# Mutating a minibinder against a putative acetyltransferase

The target was a putative acetyltransferase from Roseobacteraceae, possibly a single domain of it.

Target sequence: MIAISIRKGDPLSADGRRLLEASQAYLRSLYPPEDNYFLSIEALADPSITFLIAYDDTAALGCVALADKGEYGEVKSLWVDPNTRGKSVGAALMETLEGRARARKLKMLKLETGDTLHAAHRLYKRVGYTICGPFGDYREGPHSVFMEKALA

Starting minibinder: NDDKNRTTVTLEDDDDDDNKVEIVLYRDDDDDDGEYKYAILKYGDFEKEIDIDDFLSFDVKDFGEFSEEEEDFIEAALRVARLFLR

Computed backbone of the complex, before any changes:
């Protein structure tokens, strides 16, 4: 039996910290601090952010955050545990996040991702994101790719 | 039990963990490489067995029983479950 449960979680919980610290350590190994835009774990606890964790029973497999920016939702902190064998955990997190965005009546999702994160690019394209320009306070930079998805 | 015979997807509401959508995809018990045969969708008192041939086109709006919020929630679970079809 394969089981996946996705629910709102606490970025400050043991599971949240483990996943987010792994994600942040990975990104620091790839990019200098000025080219990383991930939020601190404390910032992810803000009420405008919906933090989702995927579980197989009690084992936390991955996470993602939806930040409500009013005119659009921003996708932050997508991470899937490298030892996870589930094929679709990242996609399942993204589809669940999209459901939350629709429930909040958001019409657009946007994200920034690193230029060398090819697996993430493939995932985002698979779930319907297309490349766009910088948004909000982001500027164009040598290591940033921006993507968006219109919600019906 | 064989981990690949069934796939269970559960989405829980942010504020009420009793408010959840559960979808179970079933194969034959000894057919790990076979196609799923049917799904069972549960949400509150609503329970529906859906032939796998109808699962991709299944639309909860056809029942007229749910608020827009509930429809969106069930549709999110359906989209997640469809990711696991082989």
């Amino acid at each position: 039996m394969i089981a996946i449960s996705i629910r709102k979680g606490d970025p400050l919980s043991a599971d949240g910290r483990r996943l987010l610290e792994a994600s942040q350590a990975y990104l620091r190994s790839l990019y200098p601090p000025e080219d990383n835009y991930f939020l601190s774990i404390e910032a992810l606890a803000d009420p405008s952010i919906t933090f989702l964790i995927a579980y197989d029973d009690t084992a936390a497999l991955g996470c993602v955050a939806l930040a409500d920016k009013g005119e659009y939702g921003e996708v932050k902190s997508l991470w899937v545990d490298p030892n996870t064998r589930g094929k679709s955990v990242g996609a399942a997190l993204m589809e669940t996040l999209e459901g939350r965005a629709r429930a909040r009546k958001l019409k657009m999702l946007k994200l920034e991702t690193g230029d060398t994160l090819h697996a993430a690019h493939r995932l985002y394209k698979r779930v319907g994101y297309t490349i766009c320009g910088p948004f909000g306070d982001y500027r164009e930079g040598p290591h940033s790719v921006f993507m968006e998805k219109a919600l019906a | 039990n064989d981990d690949k015979n069934r796939t269970t997807v559960t989405l829980e509401d942010d504020d009420d963990d009793d408010n959840k959508v559960e979808i179970v995809l079933y194969r034959d018990d000894d057919d790990d490489d076979g196609e799923y045969k049917y799904a069972i969708l549960k949400y509150g008192d609503f329970e529906k067995e859906i032939d796998i041939d109808d699962f991709l086109s299944f639309d909860v709006k056809d029942f007229g029983e749910f608020s827009e919020e509930e429809e969106d929630f069930i549709e999110a679970a359906l989209r997640v479950a469809r990711l696991f079809l082989r």

All structures and binding outcomes here were predicted by computer, and none was measured.

## The binder's second helix and first strand

The first variant, D72→A, came out ahead of the starting design in the prediction. In the binder's second helix, D72 had only grazed the target's R102, whereas alanine settled against both R102 and A103. A small nonpolar group probably fitted here better than a carboxylate that had formed no salt bridge. Although the binder's E12 lost its salt bridge to the target's R7, this variant became the incumbent, the design to beat.

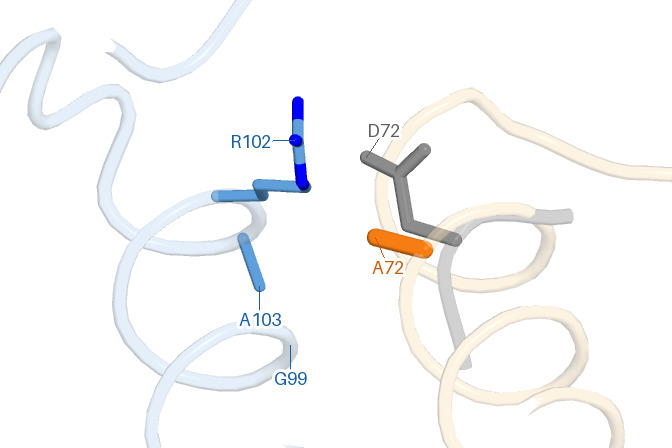
D72→A is shown with target residues G99, R102 and A103; in all close-ups the old side chain is gray, the new one orange and the target's residues blue. In every panel, a dashed line is a polar contact in that particular model; the text follows the consensus of the predictions, so the two can differ.

With T7→L + T10→H + E12→G, predicted binding stayed about level, and the incumbent remained. All three positions lay in the binder's first strand, which paired with the target's N-terminal strand. L7 touched the target's I2 as threonine had, and H10 added a hydrogen bond to its S5. G12 gave up contact with the target's R7 but kept the backbone bond to I6 and added one to K8. Meanwhile, the binder's D3, R6 and F84 lost contacts with the target's M1 and I2, so gains and losses may have cancelled.

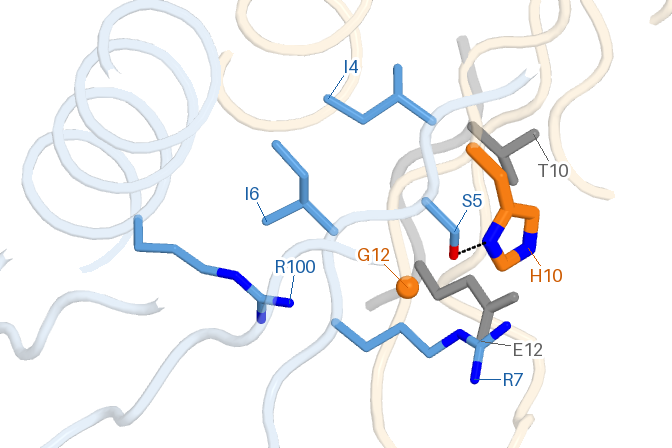
E12→G and T10→H are shown with target residues I4, S5, I6, R7 and R100.

E68→R was neither favored nor disfavored by the calculation, and was not kept. The binder's glutamate had formed a salt bridge with the target's K105, while arginine sat near the like charge of K107. Since even a charge reversal passed unnoticed, that salt bridge probably contributed little.

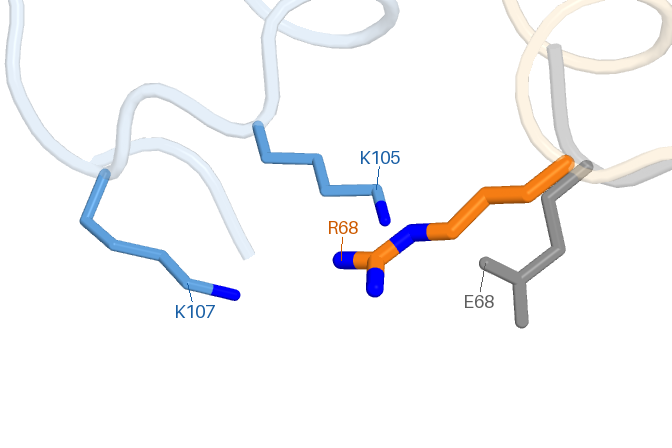
E68→R is shown with target residues K105 and K107.

T10→I likewise made no real difference to the prediction, leaving the incumbent in place. Isoleucine, β-branched like threonine and well suited to a strand, kept the backbone hydrogen bonds to the target's I4 and I6 and the contact with S5. The binder's E12 regained its salt bridge, and its F84 drew away from the target's S88. The threonine hydroxyl appeared dispensable.

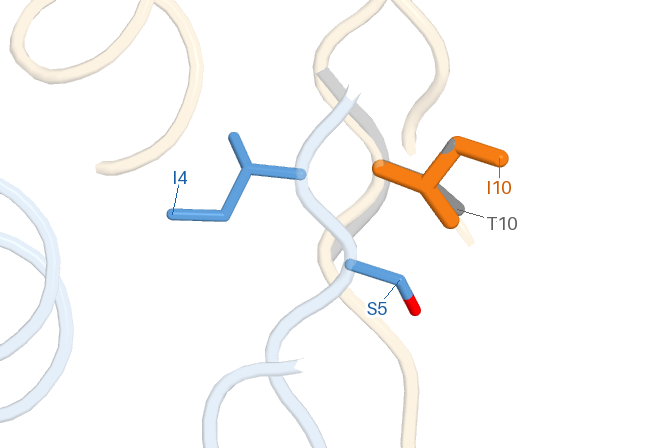
T10→I is shown with target residues I4 and S5.

E68→D tied with the incumbent in the model and was set aside. The shorter acid still reached the target's K105, so the chemistry of the contact was preserved.

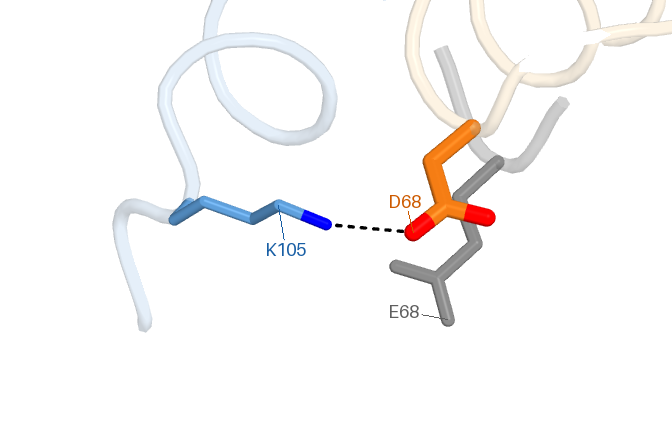
E68→D is shown with target residue K105.

## Around the target's I2, I4 and S88

F84→I was predicted to diminish binding sharply. Near the end of the binder's second helix, the phenylalanine had rested against the target's I2, I4 and S88. With isoleucine, the model could not place the binder reliably, so there were no new contacts to inspect. Hydrophobicity alone was apparently not enough: the patch may have needed the reach and broad face of the ring.

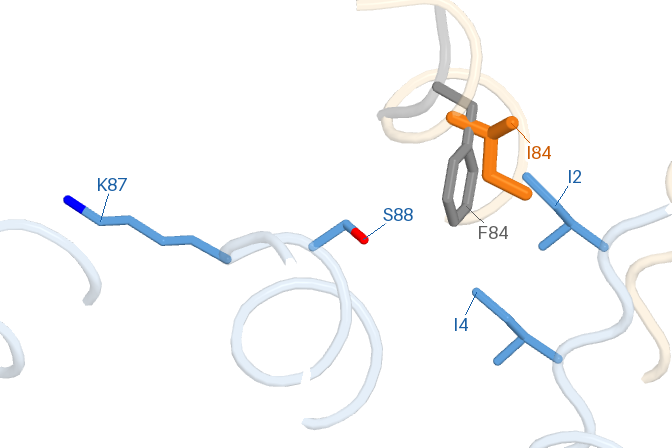
F84→I is shown with target residues I2, I4, K87 and S88.

R6→P + E69→D + F84→I also came out far behind in the prediction, again without a trustworthy complex. The binder's R6 had shared a backbone hydrogen bond with the target's I2, and its E69 a salt bridge with K105. Proline lacks an amide hydrogen and can disrupt strand pairing, while aspartate shortens an acid's reach. But F84→I had caused a large drop by itself, so the other mutations could not be judged.

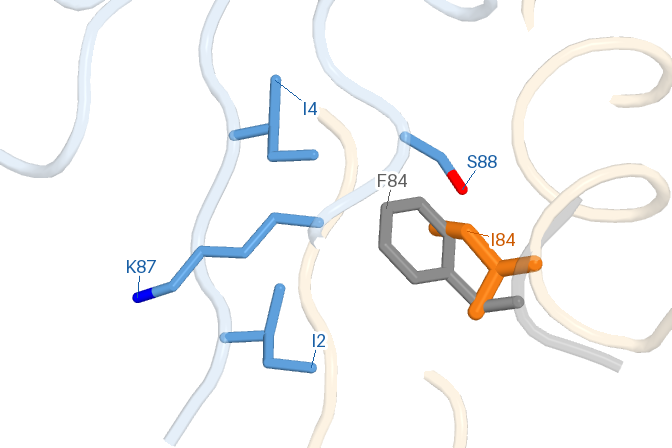
F84→I, one of this variant's three mutations, is shown with target residues I2, I4, K87 and S88.

## The helical face and the neighboring strand pair

A76→N was expected to be a stronger binder, and it became the incumbent. The binder's alanine had only brushed E95 and G99 in the target's helix. Asparagine hydrogen-bonded to the backbone of E95 and lay against G99. Glycine leaves the nearby backbone exposed, which plausibly made room for a short amide to reach it. Elsewhere, the binder's V80 gained contact with the target's E95, and E12 recovered its salt bridge. The binder's L11, E68 and A72 lost contacts with the target's I6, K105 and A103, respectively.

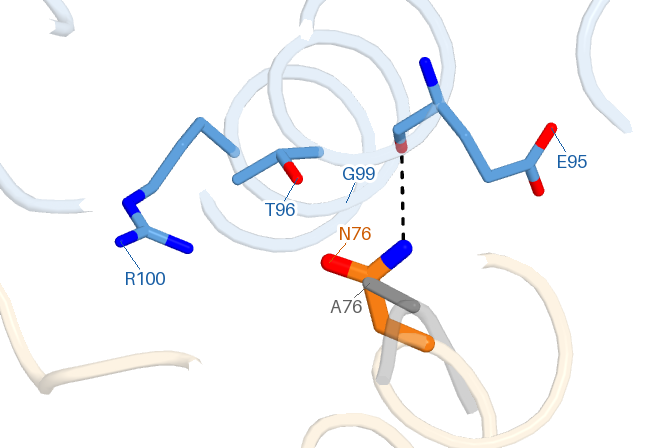
A76→N is shown with target residues E95, T96, G99 and R100.

N76→R was much less likely to bind, by the model. Arginine still lay against the target's G99, but it lost the hydrogen bond to E95 and brought a positive charge close to the target's R100. The binder's E12 also lost a hydrogen bond to the target's S5. The missing bond at position 76, the extra bulk and the charge repulsion could each have contributed, and asparagine stayed.

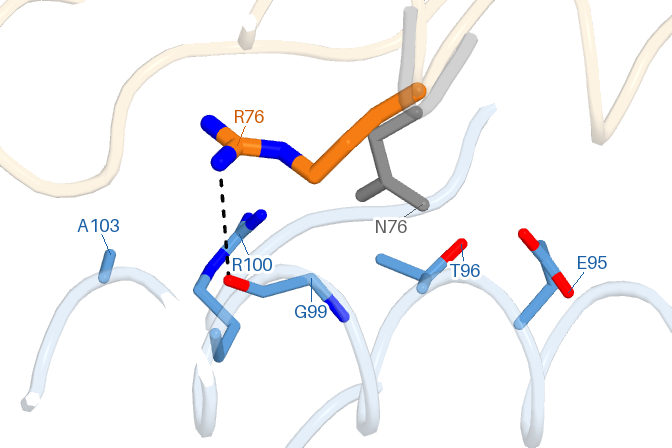
N76→R is shown with target residues E95, T96, G99, R100 and A103.

T8→N left predicted binding essentially unchanged and was not adopted. In the binder's strand, asparagine made the same backbone hydrogen bonds to the target's I2 and I4 and the same contact with A3. Like position 10, this one seemed to work mainly through its main chain.

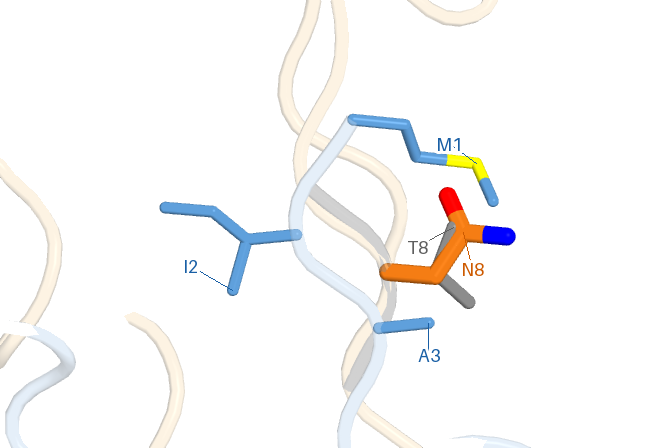
T8→N is shown with target residues M1, I2 and A3.

The calculation disfavored K4→D + N76→L + L83→I, so the incumbent held. In the binder's N-terminal loop, position 4 only skimmed the target's M1 with either charge. L76 touched the target's E95, T96 and G99 but could not donate a side-chain hydrogen bond. I83 kept the leucine's contacts with the target's A91 and A92 and added S88 and E95, while the binder's L11 shifted from the target's T96 to I6. Losing the amide at 76 was a plausible cause, though the mutations came together. Touching more residues had not improved the prediction.

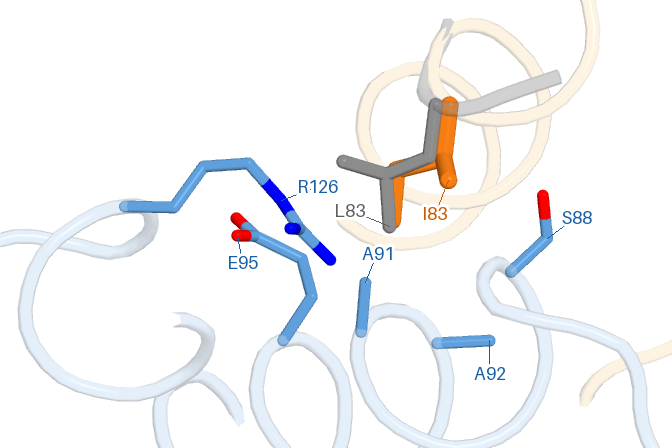
L83→I is shown with target residues S88, A91, A92, E95 and R126.

R6→Y + E12→M + N76→S was expected to be a weaker binder than the incumbent and was dropped. Y6 leaned on the target's M1, and the backbone bond to I2 disappeared. M12 kept the backbone bonds and still touched the target's R7, but lost the salt bridge and the hydrogen bond to S5. S76 barely reached the target's helix, perhaps being too short to bond as asparagine had. With polar contacts lost at every mutated site, no single change could be blamed.

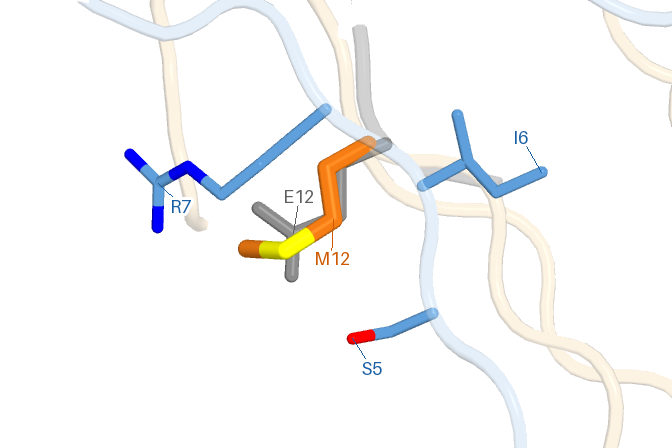
E12→M is shown with target residues S5, I6 and R7.

V9→D + E12→D + V80→Q was strongly disfavored by the calculation, which found no dependable binding arrangement. The binder's V9 had sat against the target's I4, and its V80 against A92 and E95. Putting a charge and a polar amide at these nonpolar positions probably made burial costly, and could have disturbed the binder's own fold. Aspartate at 12 also shortened the acid that had reached the target's S5 and R7. The separate effects remained unknown.

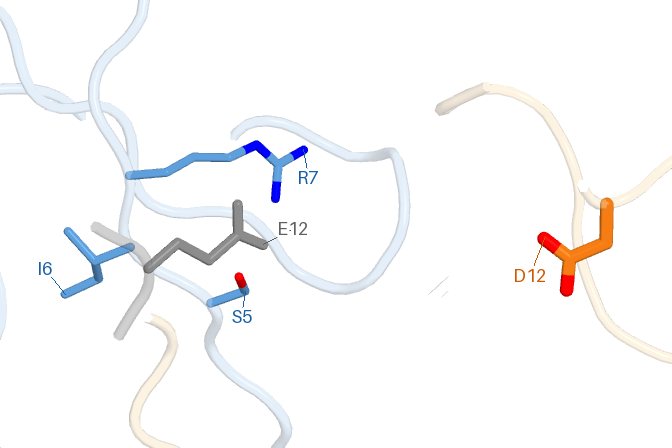
E12→D is shown with target residues S5, I6 and R7, with the variant laid onto the earlier design's pose.

N76→A + R79→E + F84→L fell far behind the incumbent in the prediction. All three mutations loosened the contacts of the binder's second helix. A76 lost the hydrogen bond to the target's backbone. R79 had formed a salt bridge with the target's E95, which the like-charged E79 scarcely approached. L84 only grazed the target's I4, where the ring had covered I2, I4, S88 and A92. Contacts regained by the binder's L11, E68 and A72 did not compensate. The result agreed with earlier evidence for N76 and F84, but could not establish the role of position 79.

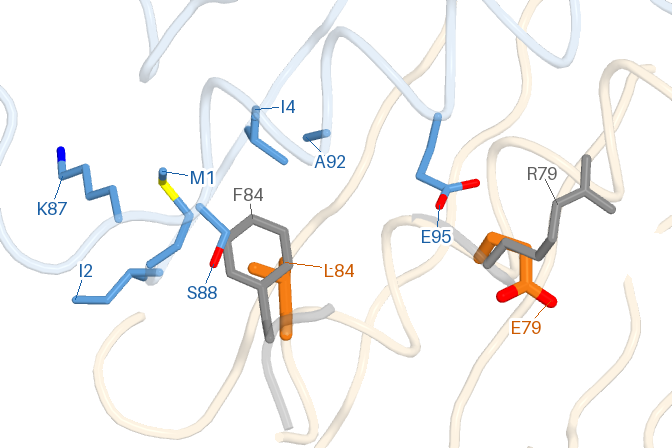
F84→L and R79→E are shown with target residues M1, I2, I4, K87, S88, A92 and E95.

## Along the target's N-terminal strand and beside E95

E12→Q was about as likely to bind as the incumbent, by the model, and was not retained. Glutamine lost the salt bridge to the target's R7 and the hydrogen bond to S5. It still lay against R7, and its backbone still bonded to the target's I6 and R100. The negative charge therefore seemed to add little.

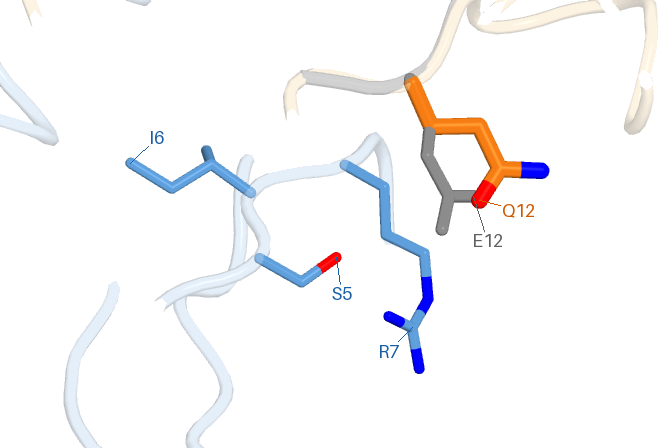
E12→Q is shown with target residues S5, I6 and R7.

T7→L + E12→V + E68→D was predicted to boost binding, and all three mutations entered the incumbent. L7 spread over the target's M1, I2 and A3, where threonine had touched only I2. V12 gave up the glutamate's polar side-chain contacts but kept the backbone bonds and the contact with the target's R7. Position 68 had no consistent contact before or after. The binder's D3 gained contact with the target's I2, R6 lost its backbone bond there, and F84 shifted from I2 to M1. Broader nonpolar contact and valine's preference for strands may both have helped. Still, T7→L and E68→D had each appeared in a neutral variant, and E12→V was never tested alone, so the credit belonged to the combination.

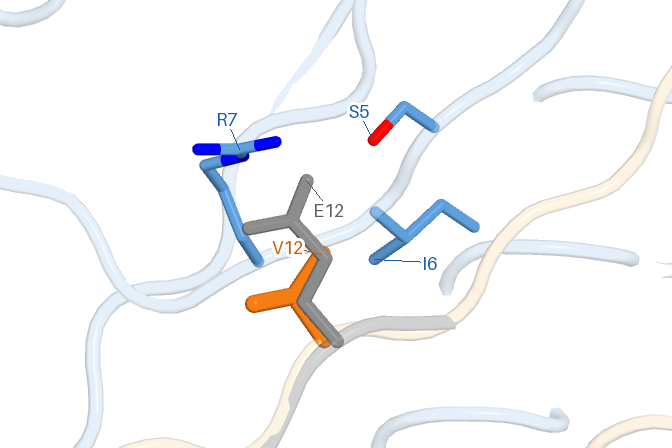
E12→V is shown with target residues S5, I6 and R7.

On its own, L83→I drew level with this incumbent in the prediction and did not replace it. Isoleucine kept contact with the target's A91, lost A92, and picked up S88 and E95. The position seemed to accept either aliphatic shape, suggesting that the earlier setback involving L83→I had come from its companions.

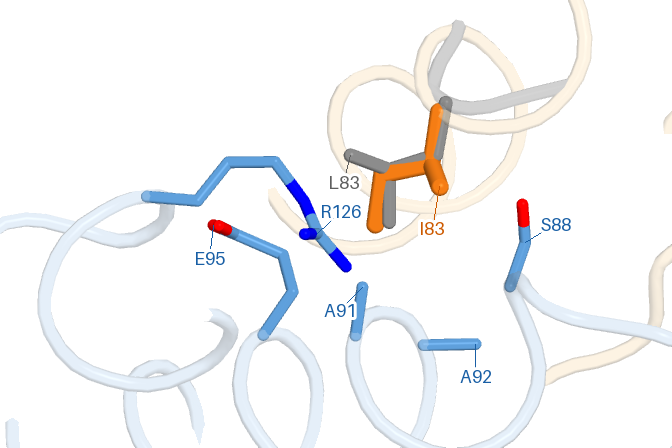
L83→I is shown with target residues S88, A91, A92, E95 and R126.

R79→M had no appreciable effect on predicted binding, so arginine stayed. The binder's R79 had formed salt bridges with the target's E95 and E98, while methionine simply lay along E95. A long side chain covering that spot may have been enough, since exposed salt bridges compete with water and often yield little.

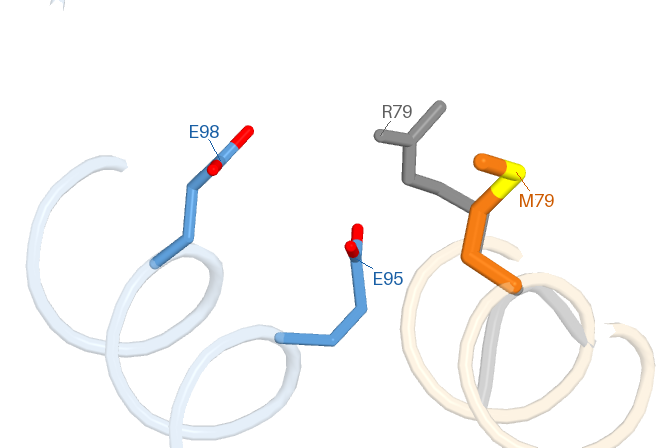
R79→M is shown with target residues E95 and E98.

The calculation showed no preference for L7→F over the incumbent, which kept its leucine. The ring touched the target's M1, I2 and A3 and reached on to I4, but the binder's F84 lost contact with M1. The larger side chain may simply have redistributed the packing around the target's N-terminus.

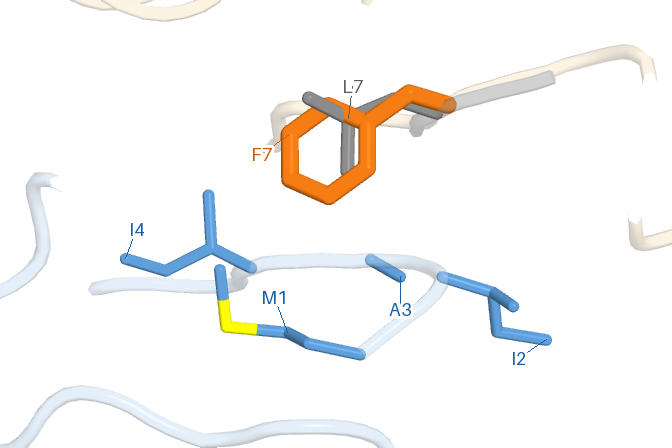
L7→F is shown with target residues M1, I2, A3 and I4.

## The whole interface

The best design overall carried T7→L + E12→V + E68→D + D72→A + A76→N. It came out far ahead of the starting design in the prediction, and its interface was modelled with confidence.

Final sequence: NDDKNRLTVTLVDDDDDDNKVEIVLYRDDDDDDGEYKYAILKYGDFEKEIDIDDFLSFDVKDFGEFSDEEEAFIENALRVARLFLR

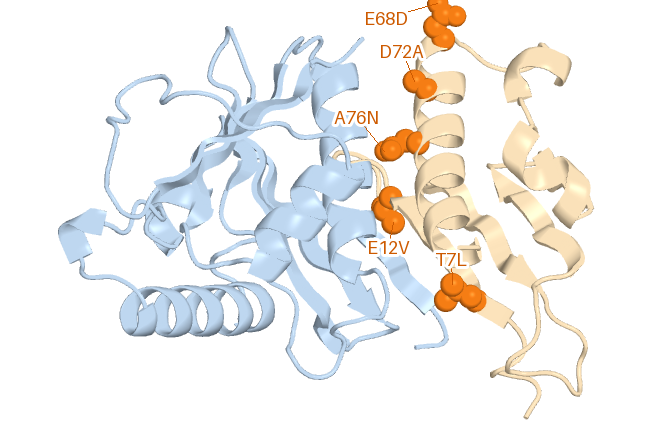
The whole final complex is shown with the target pale blue, the binder pale orange and the side chains that differ from the start as orange spheres.

The predictions favored a binder that paired a strand with the target's N-terminal strand and laid a helix against the target's helix around A92, E95 and G99. Binder positions 8, 10 and 12 supplied backbone hydrogen bonds to the target's I2, I4 and I6 and tolerated side-chain changes, with no need for an acid at 12. Leucine or phenylalanine served equally at 7. The binder's V9, L11 and V80 provided nonpolar contacts, and its D14 a salt bridge to the target's R100, though none was tested alone.

On the binder's helix, the predictions favored phenylalanine at 84, against the target's I4 and S88, and asparagine at 76, bonding to the backbone of the target's E95. Alanine was preferred to aspartate at 72, while 83 accepted leucine or isoleucine and 79 accepted arginine or methionine. The salt bridges from 12, 68 and 79 appeared expendable. The clearest things to avoid were a smaller aliphatic residue at 84 and arginine at 76, near the target's R100. Less certainly, because they came only in combinations, the predictions also argued against leucine or serine at 76, an acid at 79, and polar side chains at 9 and 80.